# Nanobody mutations against a bacterial thermonuclease family protein

Target, a bacterial thermonuclease family protein: MSSTAPSNSENDLYTYKAKITSVYDGDTVTANVDLGFKTWAHGEKIRLYRINTPEVRGVERPQGLISRDWLREKLMDKEVLIRTVRDKKGKYGRYLAEIFLDGVNINEQLVEEGLAEYKEY

Starting nanobody, numbered sequentially along its chain: EVQLQASGGGFVQPGGSLRLSCAASGATFRNAVMGWFRQAPGKEREFVSAIPLGSSGYHYYADSVKGRFTISRDNSKNTVYLQMNSLRAEDTATYYCAWLPVVGRGGEEDYWGQGTQVTVSS

Predicted starting complex, target first:
């Protein structure tokens, strides 16, 4: 197979529709996640997987606000797809995920725009 | 390498105005912010105002200066200005211009000017 098939049923188990309800900084958002069967997880904190953006406090505040506001303009109140990693919360109570808006991976777009850098976990 | 030349500081009475300038050389205007920080003796350096160098239009201000200070830029001169009005004694500090890449959290890619003194006193 020359490419990964997007409709693979195992991939669908970790991908959810969600609505972004707030953006704390350039790599942390809150979403209402559609779990199917008329069931929603409200107020879920999402950490954008594999990237890091500047802090919104302290000396990095101006850089952090730029990444945050770019992400707010992109995602606030939008319906997105989230693809979680390991479908569990980390020690800070946040799911690690990739966010897709209209087929575009926003984690990757932040890096392409110079608003985030890749980080290893 | 980015080099920053800040100017416009001085002595002024309360209620007065000053305009700071920061000229940059070697800078790119994409993926960075220019701004102003200040430090009074015995205090931590604090954020004052910032303007992104790309096409984004948001101007950022610390709460303590909103409504009194206005940041602007002249891309033809690679220069950022801080218009400071209604100055108060608590605005007395060394003002530093900075050129800060949005990414690069190690701080090694940050560039800082030498600072310019602003003194507000009767």
């Amino acid at each position: 197979m020359s490419s990964t098939a997007p409709s693979n049923s195992e991939n669908d188990l970790y991908t959810y529709k969600a609505k972004i309800t707030s953006v704390y900084d350039g790599d942390t958002v809150t979403a209402n996640v559609d779990l199917g069967f008329k069931t929603w997880a409200h107020g879920e904190k999402i950490r954008l997987y594999r990237i890091n953006t500047p802090e919104v406090r302290g000396v990095e505040r101006p850089q952090g606000l730029i990444s945050r506001d770019w992400l707010r303009e992109k995602l606030m109140d939008k319906e997105v797809l989230i693809r979680t990693v390991r479908d569990k919360k980390g020690k800070y109570g946040r799911y690690l995920a990739e966010i897709f808006l209209d087929g575009v991976n926003i984690n990757e777009q932040l890096v392409e725009e110079g608003l985030a850098e890749y980080k290893e976990y | 390498e980015v080099q920053l030349q800040a100017s416009g500081g001085g002595f002024v009475q309360p209620g007065g105005s000053l305009r700071l300038s920061c000229a940059a050389s070697g800078a790119t205007f994409r993926n960075a912010v220019m701004g102003w920080f200040r430090q009074a003796p015995g205090k931590e350096r604090e954020f004052v105002s910032a303007i992104p160098l790309g096409s984004s239009g948001y101007h950022y201000y610390a709460d303590s200066v909103k409504g009194r200070f206005t940041i602007s830029r002249d891309n033809s001169k690679n220069t950022v200005y801080l218009q400071m009005n209604s100055l108060r004694a608590e605005d007395t500090a060394t003002y530093y211009c900075a050129w800060l890449p949005v990414v690069g959290r190690g701080g090694e890619e940050d560039y800082w000017g030498q600072g310019t003194q602003v003194t507000v006193s009767s």

All structures and changes in binding described here came from a computer model judging predicted interfaces, and none was measured.

## CDR3 and the residues facing Ile66

Step 1 made L100A in CDR3, which was expected to reduce affinity sharply relative to the parent, the best design so far. The binder's Leu100 had rested against the target's Gln63, and with alanine the complex could not be modelled reliably. A methyl group probably falls short of a surface that leucine can reach. The starting design remained the parent.

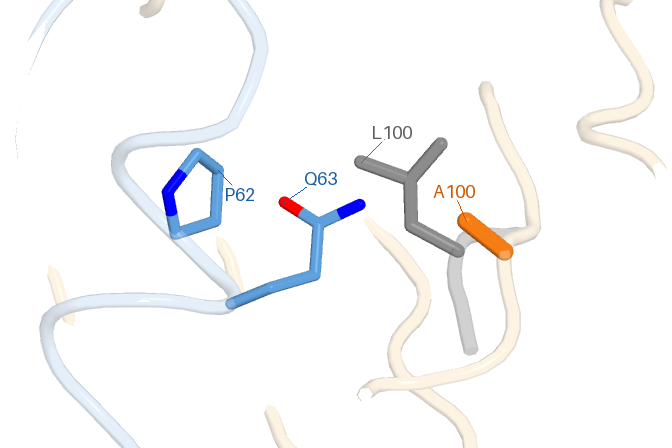
L100A near target Pro62 and Gln63, with the old side chain in gray, the new one in orange and target residues in blue. In every panel, a dashed line is a polar contact in that particular model; a bond that most other predictions lack is treated as absent in the text.

In step 2, V102F underperformed in silico and was dropped. Val102 of CDR3 had nestled against the target's Pro54, Ile66 and Leu115, a nonpolar patch well suited to a small branched side chain. Phenylalanine left the binding position uncertain, perhaps because its ring was too bulky for that space.

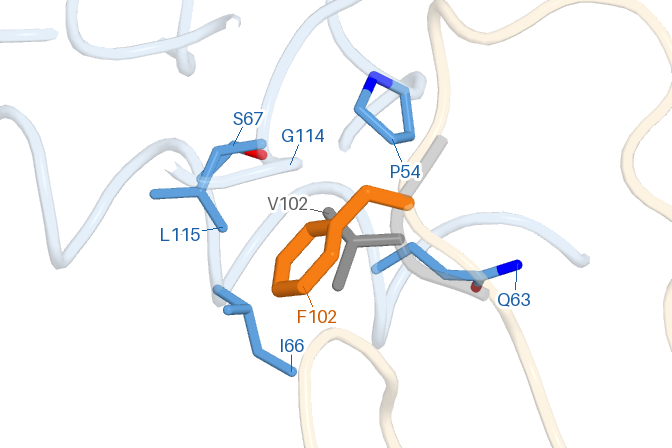
V102F overlaid on the parent's pose, among target Pro54, Gln63, Ile66, Ser67, Gly114 and Leu115.

Step 3 tried P52N in CDR2 and was also expected to reduce affinity. The binder's Pro52 had lain against Ile66, on a target helix. No dependable arrangement emerged with asparagine, whose polar amide is plausibly a poor partner for an isoleucine side chain. Proline stayed.

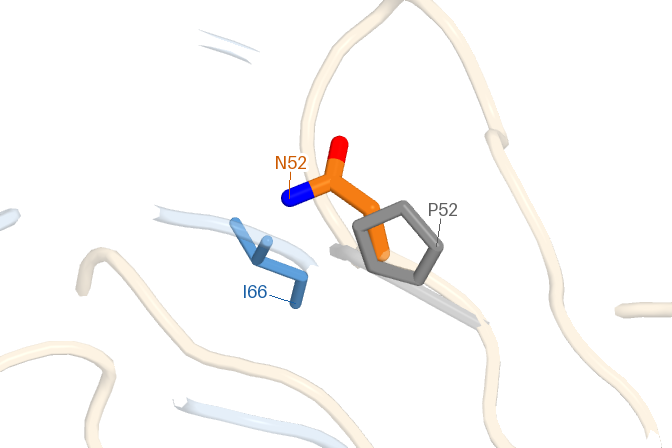
P52N superimposed on the parent's pose, beside target Ile66.

Step 4 paired V33E in CDR1 with R105Y in CDR3, and the pair underperformed badly in silico. Val33 had covered the target's Pro62 and Ile66, while Arg105 only grazed its Glu117. The variant had no trustworthy docking geometry and was discarded. Burying a carboxylate against nonpolar residues would be costly, though the effects of the two mutations could not be separated.

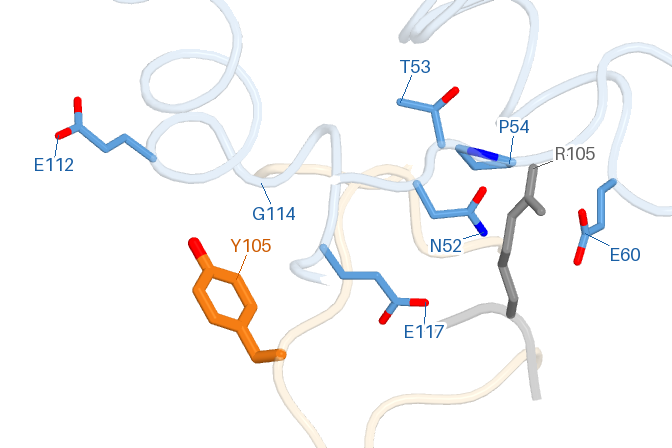
R105Y placed on the parent's pose, with target residues including Pro54, Glu60, Glu112 and Glu117.

A large reduction in affinity was expected for step 5, L100I with R105D. The parent had held Leu100 against target Gln63 and Arg105 at the edge of Glu117, but the variant could not be placed with confidence. Isoleucine branches closer to the backbone than leucine, and aspartate would bring a negative charge toward an acidic surface. Either might have been responsible, and neither was kept.

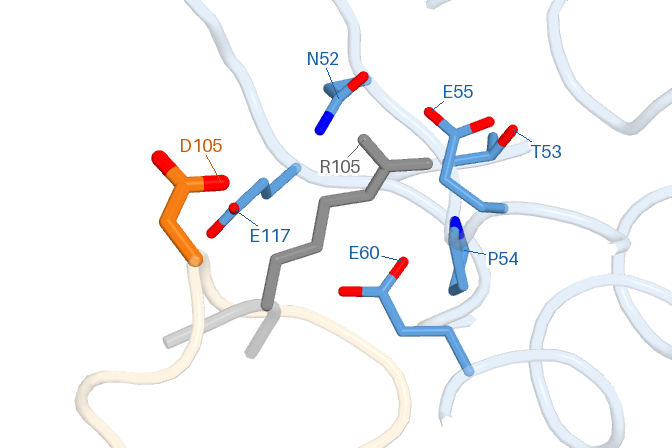
R105D with nearby target residues including Pro54, Glu55, Glu60 and Glu117.

Step 6 combined L100Y and G104P, which underperformed the parent by a wide margin in silico. Tyrosine replaced the leucine touching target Gln63, and proline replaced a CDR3 glycine that brushed target Glu117. The resulting model was too uncertain to interpret. The larger ring may have crowded the interface, or proline may have restricted the loop's shape. Both were set aside.

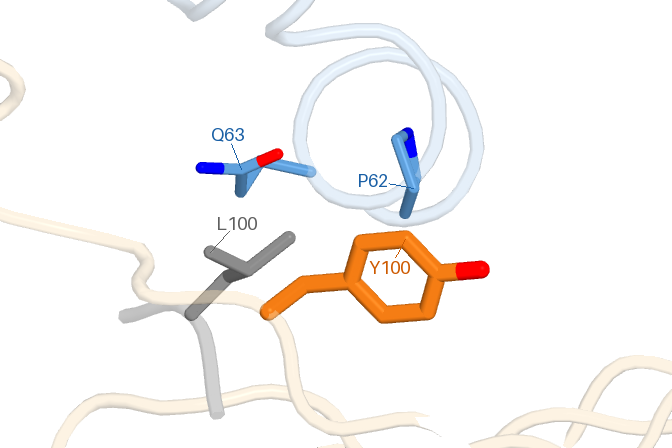
L100Y beside target Pro62 and Gln63.

## CDR2 and its neighboring loops

Y58K, the CDR2 mutation of step 7, was expected to enhance affinity. The binder's Tyr58 had leaned on the target's Asp69; lysine preserved that contact and added a salt bridge to it. A flexible, positively charged side chain appeared to suit this acidic stretch of helix better than an aromatic ring did. This variant became the parent.

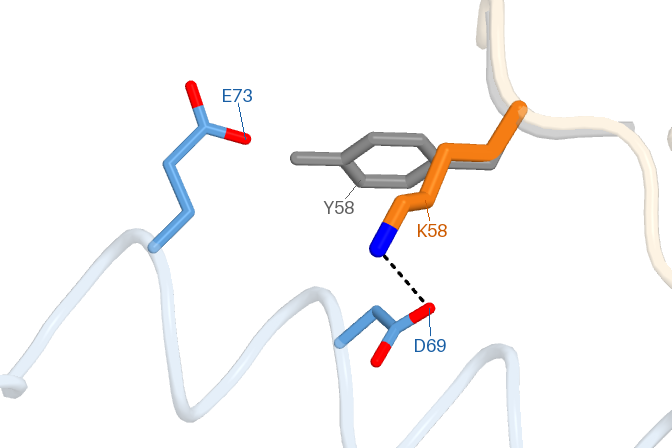
Y58K with target Asp69 and Glu73.

Step 8 introduced G54R in CDR2 and V103N in CDR3, and the variant fell far below its parent in silico. Gly54 had made no lasting contact, whereas Val103 had sat against the target's Pro54 and the loop residues Gly114, Leu115 and Ala116. No convincing complex was obtained. Losing valine's nonpolar packing was a possible cause, although this step alone could not show it. The parent was retained.

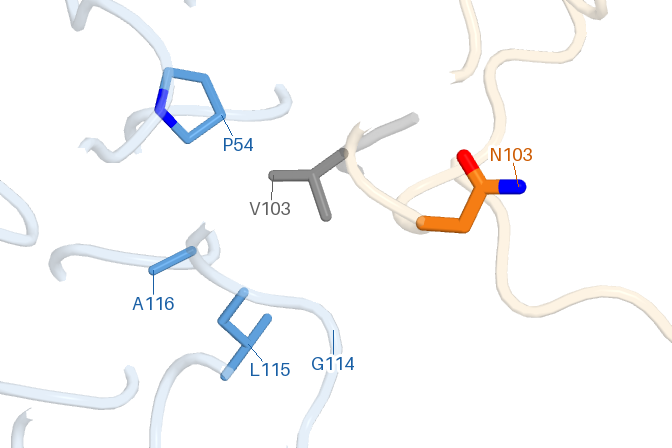
V103N overlaid on the parent's pose, facing target Pro54, Gly114, Leu115 and Ala116.

For step 9, V33N together with L100T, affinity was expected to fall steeply. In the parent, Val33 touched target Ile66 and Leu100 touched target Gln63. Both replacements were more polar, and the model failed to settle on a binding mode. Reduced nonpolar packing could explain this, without showing which site mattered more. Neither mutation went forward.

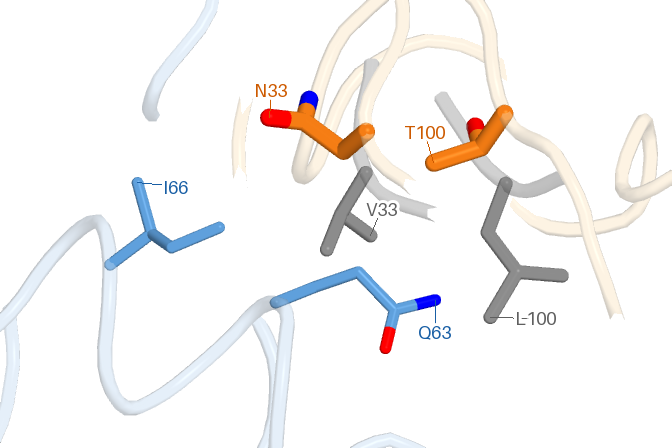
V33N and L100T mapped onto the parent's pose, near target Gln63 and Ile66.

Step 10 joined F29S in CDR1 to G54R, and this variant outperformed the parent in silico. Position 29 had no stable target contact with either side chain, but Arg54 formed a salt bridge with the target's Glu113, which glycine could not do. Elsewhere, the binder's Asn31 and Tyr60 gained hydrogen bonds to the backbones of target Gly114 and Leu65, respectively, while Val102 lost a contact with Gln63. The new charge pair was a plausible contributor, but neither mutation was tested alone. Both entered the new parent.

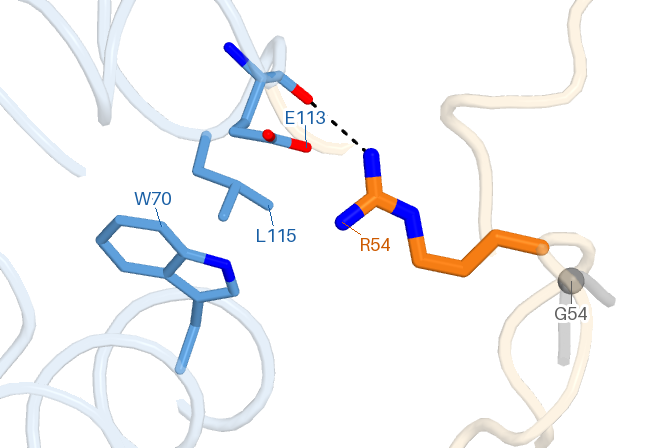
G54R with target Trp70, Glu113 and Leu115.

## CDR3 along the target's loops

Step 11 tested V103N by itself, and it was expected to reduce affinity greatly. Valine's packing against target Pro54, Gly114, Leu115 and Ala116 gave way to glancing contacts with Gly114 and Glu117. The binder's Arg105 also lost a hydrogen bond to the backbone of target Val111. This surface apparently needed a nonpolar partner, so Val103 stayed. Since the parent already carried Arg54, the result also pointed to V103N as the likely liability in step 8.

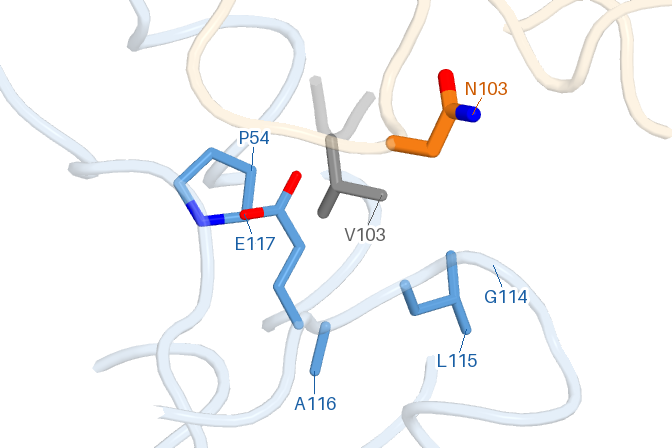
V103N beside target Pro54, Gly114, Leu115, Ala116 and Glu117.

The CDR3 mutations of step 12, P101L and D110Y, together underperformed in silico. Leucine merely skimmed the target's Gln63, as proline had. Tyr110 made a hydrogen bond to Gln63 where aspartate had had no steady partner, and Val102 regained its contact there. However, the binder's Asn31, Tyr60 and Arg105 lost their hydrogen bonds to the target backbone at Gly114, Leu65 and Val111. The local gain seemed to be outweighed by losses elsewhere, and the pair was dropped.

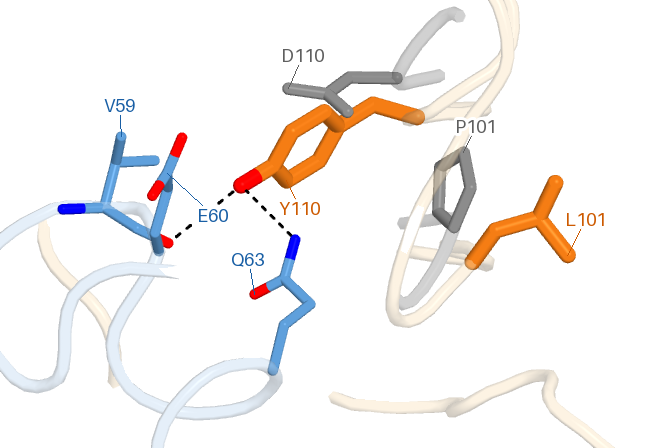
D110Y and P101L near target Val59, Glu60 and Gln63.

## CDR1 and CDR2 over the Ile66 helix

V33S, made in step 13, was expected to reduce affinity. Valine had pressed against the target's Pro62 and Ile66, which the smaller, polar serine scarcely reached. The binder's Val102 picked up contacts with target Pro54 and Gln63, evidently without making up the difference. This single mutation suggested a need for nonpolar bulk at position 33, consistent with the paired glutamate and asparagine variants. Valine was kept.

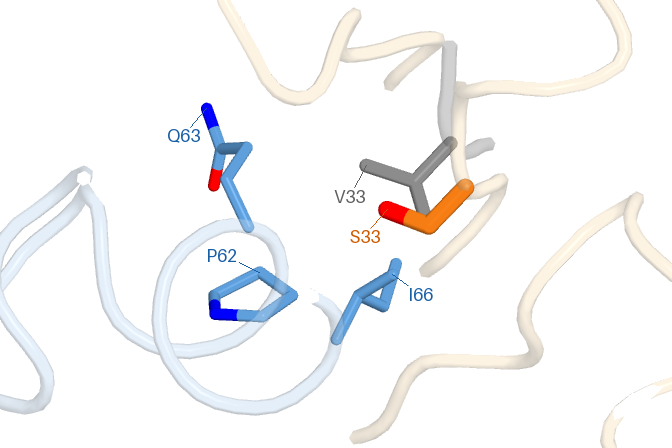
V33S facing target Pro62, Gln63 and Ile66.

Step 14 made P52F, which outperformed the parent in silico and replaced it. Phenylalanine lay against target Ile66, as proline had. The binder's Lys58 switched its salt bridge from Asp69 to Glu73, while Val102 lost contact with Ile66 and Val103 with Pro54. These exchanges did not clearly explain the gain. A broader nonpolar face over Ile66 was a reasonable inference, and it would also fit the poorer result with asparagine in step 3.

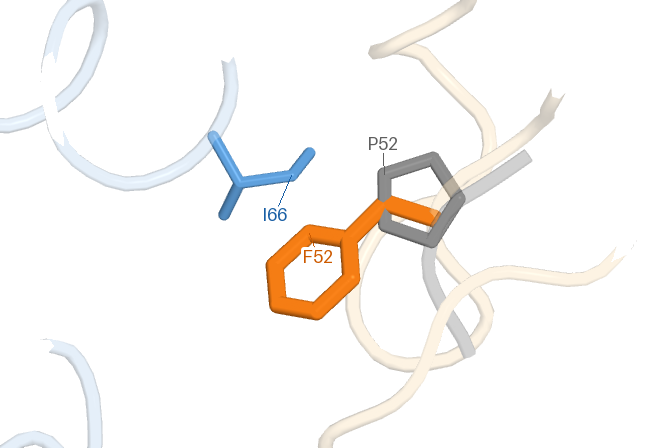
P52F beside target Ile66.

In step 15, V33N plus V103S was expected to reduce affinity substantially. Val33 had contacted the target's Pro62, Gln63 and Ile66, and Val103 had lain along its loop from Gly114 to Glu117. With both made polar, no reliable complex was predicted. This agreed with the earlier single mutations at these sites, although the loss could not be divided between them. The parent was unchanged.

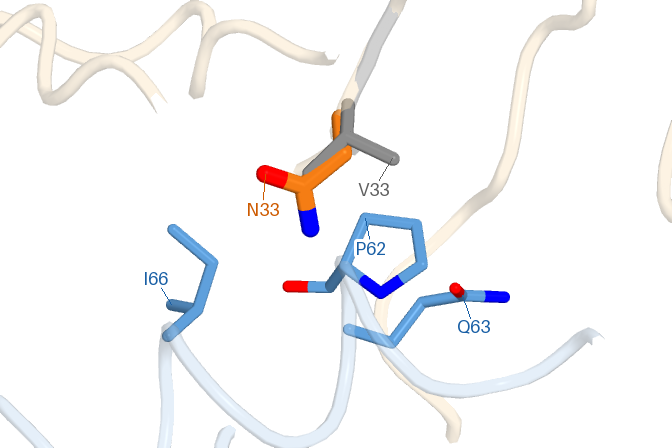
V33N superimposed on the parent's pose, near target Pro62, Gln63 and Ile66.

## The resulting nanobody

The best design came from step 14 and carried F29S, P52F, G54R and Y58K. It far outperformed the starting nanobody in silico, and its interface was predicted with confidence.

Final sequence: EVQLQASGGGFVQPGGSLRLSCAASGATSRNAVMGWFRQAPGKEREFVSAIFLRSSGKHYYADSVKGRFTISRDNSKNTVYLQMNSLRAEDTATYYCAWLPVVGRGGEEDYWGQGTQVTVSS

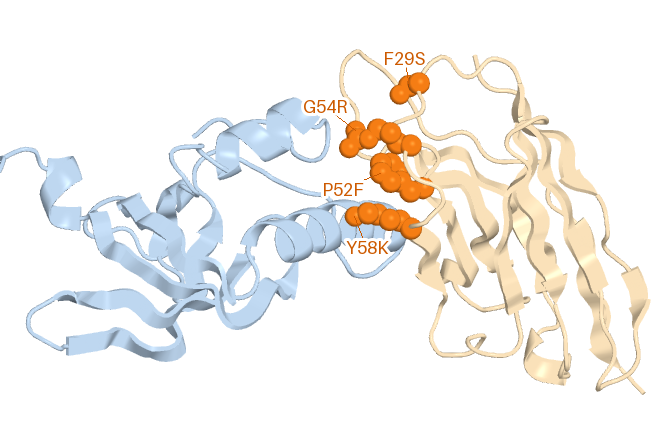
The whole final complex, with the target in pale blue, the binder in pale orange and side chains differing from the start as orange spheres.

## What the target wants

The predictions favored nonpolar cover over the target's helical surface around Pro62, Gln63 and Ile66. The binder supplied it with Val33, Phe52 and Leu100. Framework Phe37 and Phe47, along with CDR2 Ala50, also met Pro62, though they were never varied. At the target's loop from Gly114 to Glu117, compact nonpolar side chains were preferred, with Val102 on Leu115 and Val103 lying along the loop.

Around this core, the models favored long, positive side chains facing acidic residues: binder Lys58 toward Asp69 or Glu73 and, with less direct evidence, Arg54 toward Glu113. The best design also had hydrogen bonds from Asn31 to the target's Gly114 backbone, from Tyr60 to Asp69 and the Leu65 backbone, and from the Gly104 backbone to Glu117.

The predictions argued against polar replacements at binder positions 33, 52 and 103, shortening Leu100 to alanine, and an aromatic ring at position 102. They also cautioned against accepting a new local contact at the cost of hydrogen bonds elsewhere in the interface.